# Fitting a minibinder to a DUF937 protein

A surface rich in leucine and phenylalanine, interspersed with glutamines, sets a binder two chemical tasks: covering nonpolar side chains and leaving polar groups with partners or access to water. The site considered here, on a DUF937 domain-containing protein from Mesorhizobium, poses this problem to an 88-residue helical minibinder.

Target sequence: MGFLDSLQSALQGGQQGGGSNLLADALTSVGGYQGVLAMLQKSGLGDRVESWLSTNAANLPIAPDEIKAALGDQRLQQLASQFGIPLDQVAGVLAQHLPAAVDKASPDGVLATRNS

Starting design: SKEEAEKALFLLIALYSILKKASPEEFEEFMRLAREEAEESDDVAFWESVKNMLENMHKNGVLPKIPPSDVEEVIKDLKEIVEKKEAQ

Predicted starting complex, target first:
């Protein structure tokens, strides 16, 4: 069993189960899902956030440029440096995965928080 | 290759999560496997990203269970592997 096979198995557990556990861990340095959603709301994207939290609505999409504008270059660069990858890749992955990850993390319409 | 970049990012996130929780024994075993894979890999960029991530984790104290010299040794080993492939 090779190194990449072990990583892919860990991804399967996190990504197939909705990727939200891995993404939540990655976002800890920028305030987790709650921090990201707050920044999106402050940037005028509250309708997207509401669609992702809603149990009745289809998830509205978000573009990588909207992620960049809301989080800012400093926070995105922090995430990029944390994983040794370009900033645009972080923004792209967040744009693609954040709607579904938030939806899964809010099964009753409220974002589950780990602040206890 | 957007799909390849996405895969690489999620592999790095998974690796980060594994290493953050690892005991010293788990870290050593997992990084032994990583060195073996890096030696055989053509994906120089991925392994440079792994090295850069470890440097960041070390700098920011994210690996509190792991002796600093063990982390530094792995970083040196990965850097050497990547440099050998670039020289070819």
């Amino acid at each position: 069993m090779g190194f990449l096979d072990s990583l892919q198995s860990a991804l399967q557990g996190g990504q197939q189960g909705g990727g939200s556990n891995l993404l939540a861990d990655a976002l800890t340095s920028v305030g987790g899902y709650q921090g990201v959603l707050a920044m999106l709301q402050k940037s005028g994207l509250g309708d997207r956030v509401e669609s992702w939290l809603s149990t009745n609505a289809a998830n509205l999409p978000i573009a990588p440029d909207e992620i960049k504008a809301a989080l800012g270059d400093q926070r995105l660069q922090q995430l990029a440096s944390q994983f040794g990858i370009p900033l645009d890749q972080v923004a792209g992955v967040l744009a693609q995965h954040l709607p579904a990850a938030v939806d899964k993390a809010s099964p009753d319409g409220v974002l589950a928080t780990r602040n206890s | 290759s957007k799909e390849e970049a996405e895969k690489a990012l999620f592999l790095l996130i998974a690796l980060y999560s594994i290493l953050k929780k690892a005991s010293p024994e788990e870290f050593e075993e997992f990084m032994r496997l990583a060195r073996e894979e890096a030696e055989e890999s053509d994906d120089v960029a991925f392994w440079e990203s792994v090295k850069n991530m470890l440097e960041n984790m070390h700098k920011n104290g994210v690996l509190p269970k792991i002796p600093p010299s063990d982390v530094e040794e792995v970083i040196k080993d990965l850097k050497e592997i990547v440099e050998k492939k670039e020289a070819q």

Every structure is modeled, and every statement about binding is a prediction drawn from those models, not a measurement. Each candidate is compared with the working design, the best so far. Target residues are labelled as such; all others are the binder's.

## E6S+L12N+F30L

What follows from shrinking two side chains and making another polar?

Prediction: Computed affinity rises sharply, and this becomes the working design. On helix 1, S6 keeps the glutamate's hydrogen bonds to target Q96 and H97, with less packing. N12 replaces a marginal leucine contact with a hydrogen bond to the target F83 backbone. On helix 2, L30 retains target F3 but loses target S6 and L7. The three contributions cannot be separated.

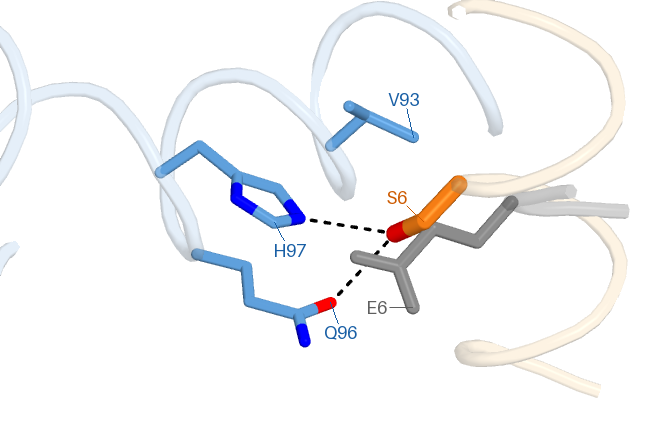
E6S beside target V93, Q96 and H97, with the old side chain gray, the new one orange and target residues blue. Here and below, any dashes link polar atoms that lie close in one sampled model; only those that persist from model to model count as bonds in the text.

## S6F+A8L

How does helix 1 respond to two larger nonpolar residues?

Prediction: The pair is computed to be strongly unfavorable, and no reliable binding arrangement emerges. Phenylalanine cannot reproduce the serine's hydrogen bonds to target Q96 and H97, and L8 may crowd target I85.

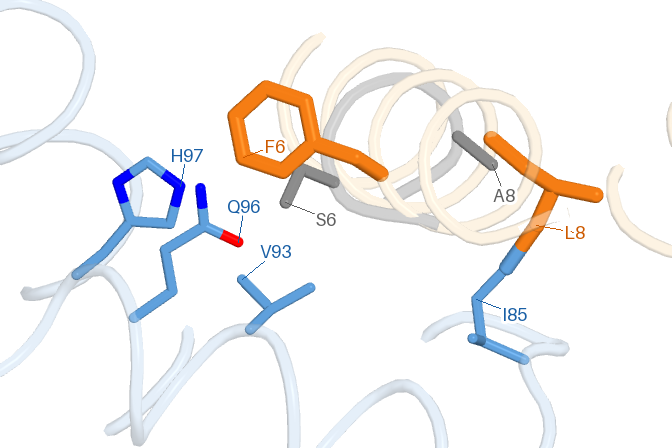
S6F+A8L with target I85, V93, Q96 and H97.

## F10L+I13M+E37D

Do mutations that preserve polarity and charge matter?

Prediction: These are expected to destabilize the complex. F10 rests against target L23, V93 and H97, whereas L10 hardly reaches the surface. That loss plausibly outweighs M13 adding target L23 and D37 hydrogen-bonding to the backbone of target F3 and L4.

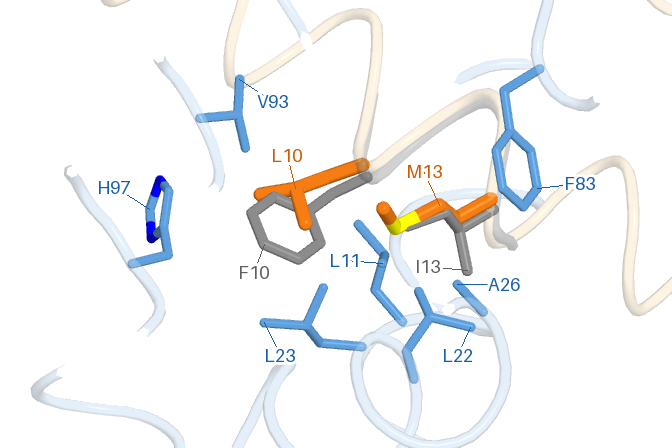
F10L+I13M among target L22, L23, A26, F83, V93 and H97.

## K2Y+A5E+L9V

What does reworking the beginning of helix 1 do?

Prediction: Modeled affinity is essentially unchanged, and the working design stays. Y2 finds no lasting partner, and E5 loosens the alanine's contact with target Q89. V9 trades target F83 for target Q89 while keeping target I85 and V93.

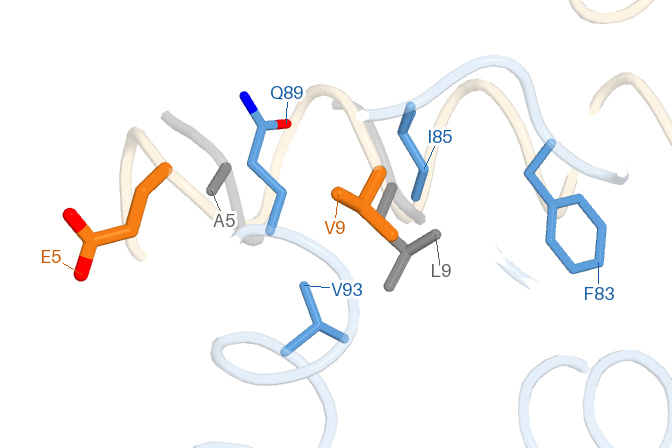
A5E+L9V near target F83, I85, Q89 and V93.

## A5T+K7H+L15F

How do a threonine and two new rings fare?

Prediction: Computed affinity falls. H7 gains a hydrogen bond to target Q8, and F15 meets target F3 and L7 as leucine does. However, T5 only grazes target Q89, L9 loses target F83 and L30 loses target F3, suggesting that the new contacts come at the cost of existing packing.

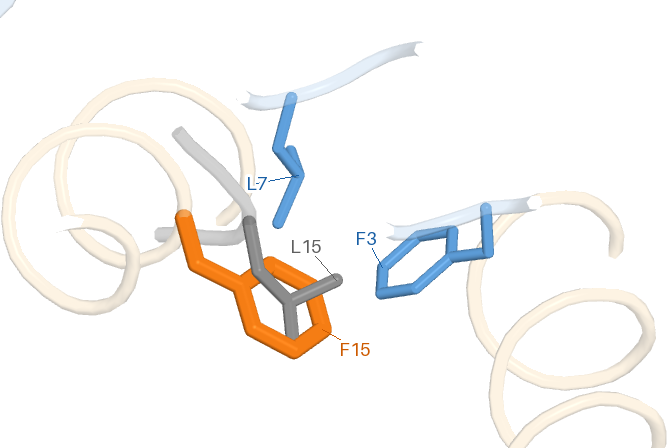
L15F beside target F3 and L7.

## K2M+K7R

What happens when two peripheral lysines are replaced?

Prediction: The mutations are expected to stabilize the complex, and both enter the working design. Where K2 skims target Q96, M2 lies against target G92 and V93, and S6 now also meets that valine. R7 stays peripheral, so the nonpolar methionine contact is a plausible explanation, though it is not tested alone.

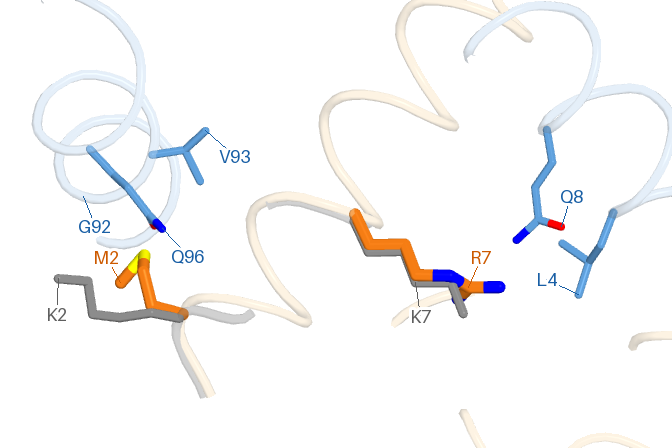
K2M+K7R with target L4, Q8, G92, V93 and Q96.

## S17N+E37G+W47F

What comes of one mutation in each of three helices?

Prediction: The combination is computed to be favorable and is carried forward. N17 brushes target L22 and D25, G37 gives up target L4, and F47 on helix 3 keeps the tryptophan's contact with target F3. Meanwhile, F46 gains target F3, and F10 gains target G19 and L22. Removing bulk may let neighboring rings settle closer.

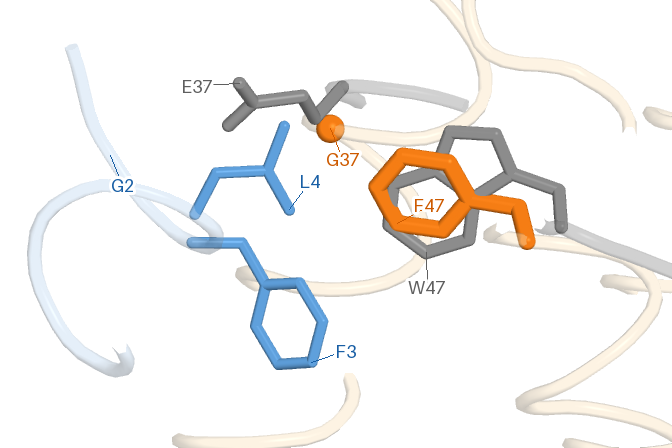
E37G+W47F near target G2, F3 and L4.

## M2Y+L11Q+Y16T

How do three polar replacements along helix 1 affect binding?

Prediction: Expected affinity drops steeply, and the binder cannot be placed with confidence. The original residues cover target G92 and V93 (M2), target L7, Q8 and L11 (binder L11), and target Q82 and F83 (Y16). Disturbing all three patches probably sacrifices too much packing.

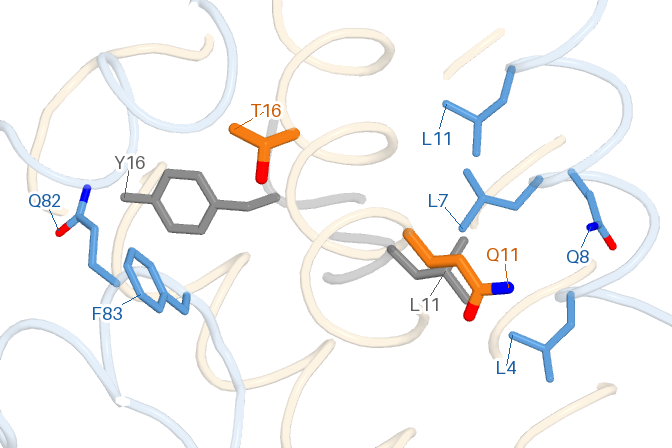
L11Q+Y16T with target L7, Q8, L11, Q82 and F83.

## N12L+Y16R+E39K

What if leucine returns to position 12 alongside two positive charges?

Prediction: The set is computed to be roughly neutral and is not kept. L12 exchanges a backbone hydrogen bond for packing against target F83. R16 keeps that same partner but loses target Q82, and K39 makes no lasting contact. New hydrogen bonds, from the A5 backbone to target Q89 and from S49 to the target G84 backbone, may compensate.

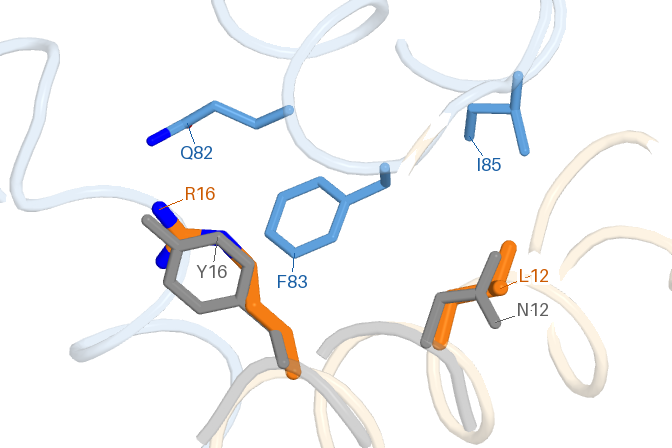
N12L+Y16R beside target Q82, F83 and I85.

## A5L+S49A

Does making two small residues more nonpolar change anything?

Prediction: The pair is expected to destabilize the complex. L5 still meets target Q89, and A49, like serine, lies at the fringe of target F83, G84 and I85. The contacts leave this result unexplained.

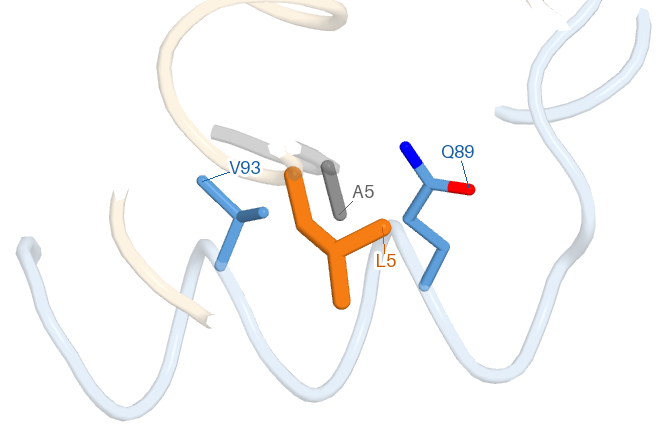
A5L near target Q89 and V93.

## N17S+S49V

How sensitive are two positions that make only light contact?

Prediction: Computed affinity falls sharply, with no dependable model of the complex. Earlier working designs accommodate S17, so suspicion falls on branched V49 beside the target loop at G84 and I85. Both replacements of S49 remove its hydroxyl, although neither is tested alone.

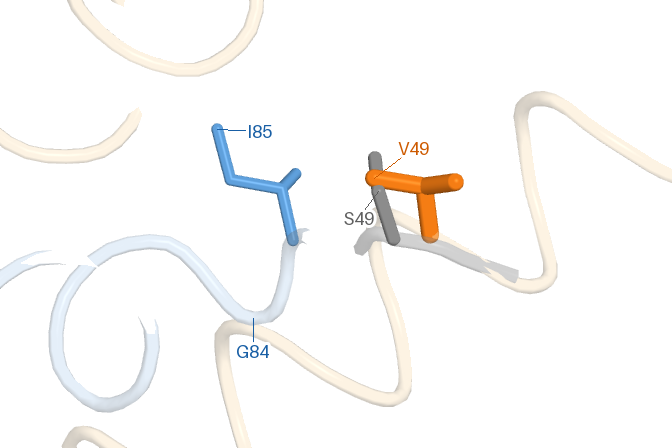
S49V beside target G84 and I85.

## Y16F+L33A

What is the effect of removing a hydroxyl and trimming a leucine?

Prediction: Modeled affinity holds about level, so the working design stands. F16 preserves contact with target Q82 and F83, and A33 still reaches target F3. The tyrosine hydroxyl appears dispensable.

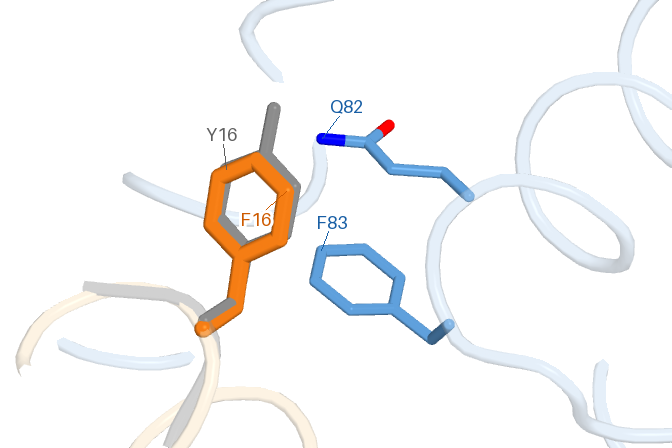
Y16F with target Q82 and F83.

## L15Y+N56G

What results from adding a ring and deleting a side chain?

Prediction: This candidate is expected to destabilize the complex severely. Y15 retains target F3 and L7, but G56 abandons target S81. Tyrosine may suit the nonpolar patch poorly, and glycine may also loosen helix 3.

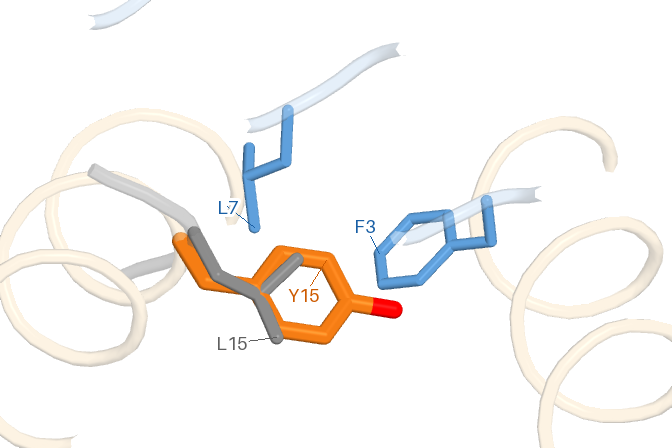
L15Y beside target F3 and L7.

## L11V+Y16F+N56S

How do three modest reductions in size add up?

Prediction: They are computed to be unfavorable. V11 loses target Q8, S56 swaps packing against target S81 for a hydrogen bond to its backbone, and F46 loses target F3. Since F16 keeps its partners and is tolerated earlier, the other two mutations are likelier causes.

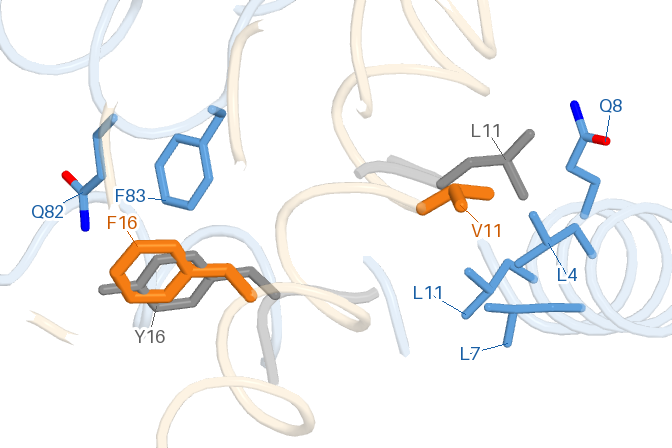
L11V+Y16F with target L7, Q8, L11, Q82 and F83.

## L9V+L11A+N17R

Where does the balance lie between two shortened leucines and an added arginine?

Prediction: Expected affinity declines. R17 forms a salt bridge with target D25, but V9 loses target F83 and A11 no longer covers target L7, Q8 and L11. The charge pair apparently cannot repay the lost packing.

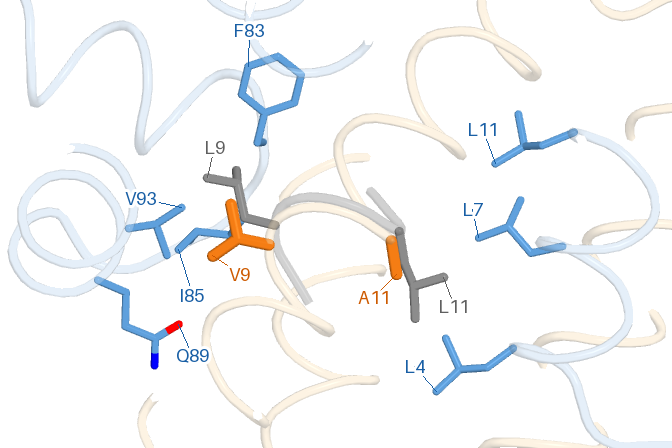
L9V+L11A among target L7, L11, F83, I85 and V93.

## L9F+I13E

How does the middle of the interface receive a ring and an acid?

Prediction: Together they are computed to destabilize the complex. F9 adds target L23 and A26. E13 hydrogen-bonds to the target A26 backbone, but loses the isoleucine's contact with target L22 and approaches target D25, where like charges probably repel.

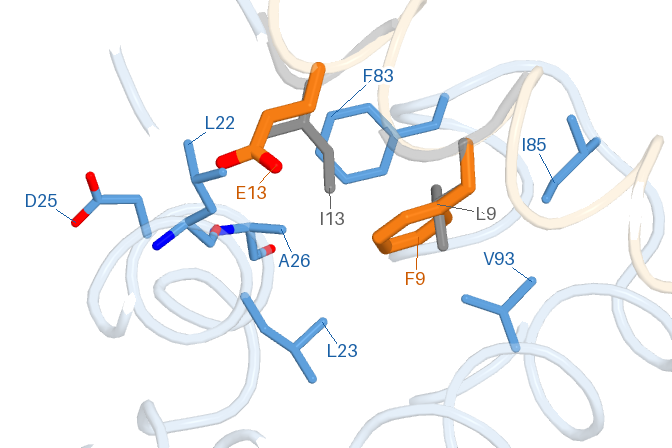
L9F+I13E with target L22, L23, D25, A26 and F83.

## N12L+L33I+E39K

What happens when N12L+E39K accompanies a leucine-to-isoleucine swap?

Prediction: Modeled affinity falls steeply. The binder shifts, L12 lacks the hydrogen bond to target F83, I33 and L15 lose target F3, and contacts with target Q89 and S81 lapse. Because N12L+E39K is tolerated alongside Y16R, isoleucine's branching may be responsible, though R16 could instead be masking a cost in that candidate.

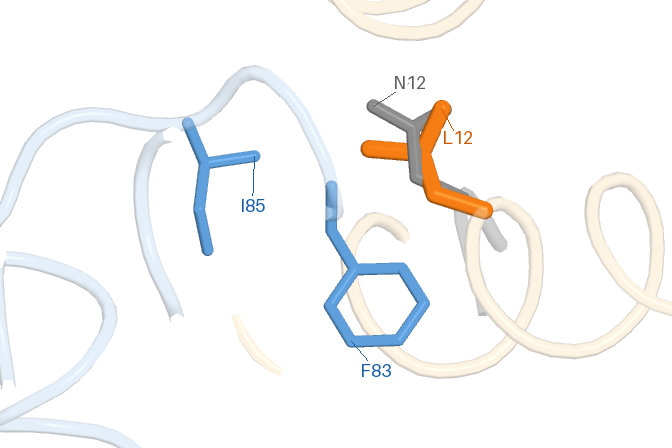
N12L near target F83 and I85.

## E6S+L12N+F30L+K2M+K7R+S17N+E37G+W47F

The best design overall carries these mutations, and its predicted affinity is far above that of the start, with a confidently modeled interface.

Final sequence: SMEEASRALFLNIALYNILKKASPEEFEELMRLAREGAEESDDVAFFESVKNMLENMHKNGVLPKIPPSDVEEVIKDLKEIVEKKEAQ

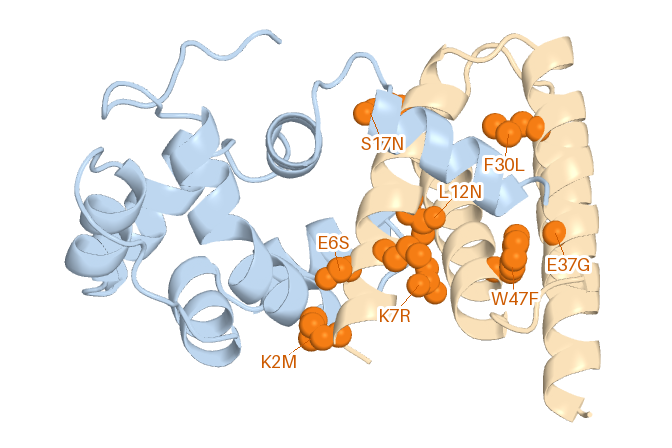
The final complex, with the target pale blue, the binder pale orange and side chains that differ from the start as orange spheres.

## What this target wants

The predictions favor a nonpolar face on helix 1: M2 against target G92 and V93, L9 and I13 around target F83, aromatic F10 across target L22, L23 and H97, and leucines at positions 11 and 15 over target L7. Nearby, L30, L33, A34, F46 and F47 surround target F3.

The favored polar residues are compact: S6 bonding to target Q96 and H97, N12 to the target F83 backbone, S49 beside the target loop and N56 against target S81. Position 16 appears more permissive, accepting a ring or an arginine against target F83.

Although the mutations come in combinations, the predictions argue against shrinking F10 or binder L11, adding bulk at positions 6, 8 or 15, placing an acid at 13, or using isoleucine at 33, a nonpolar residue at 49 or glycine at 56.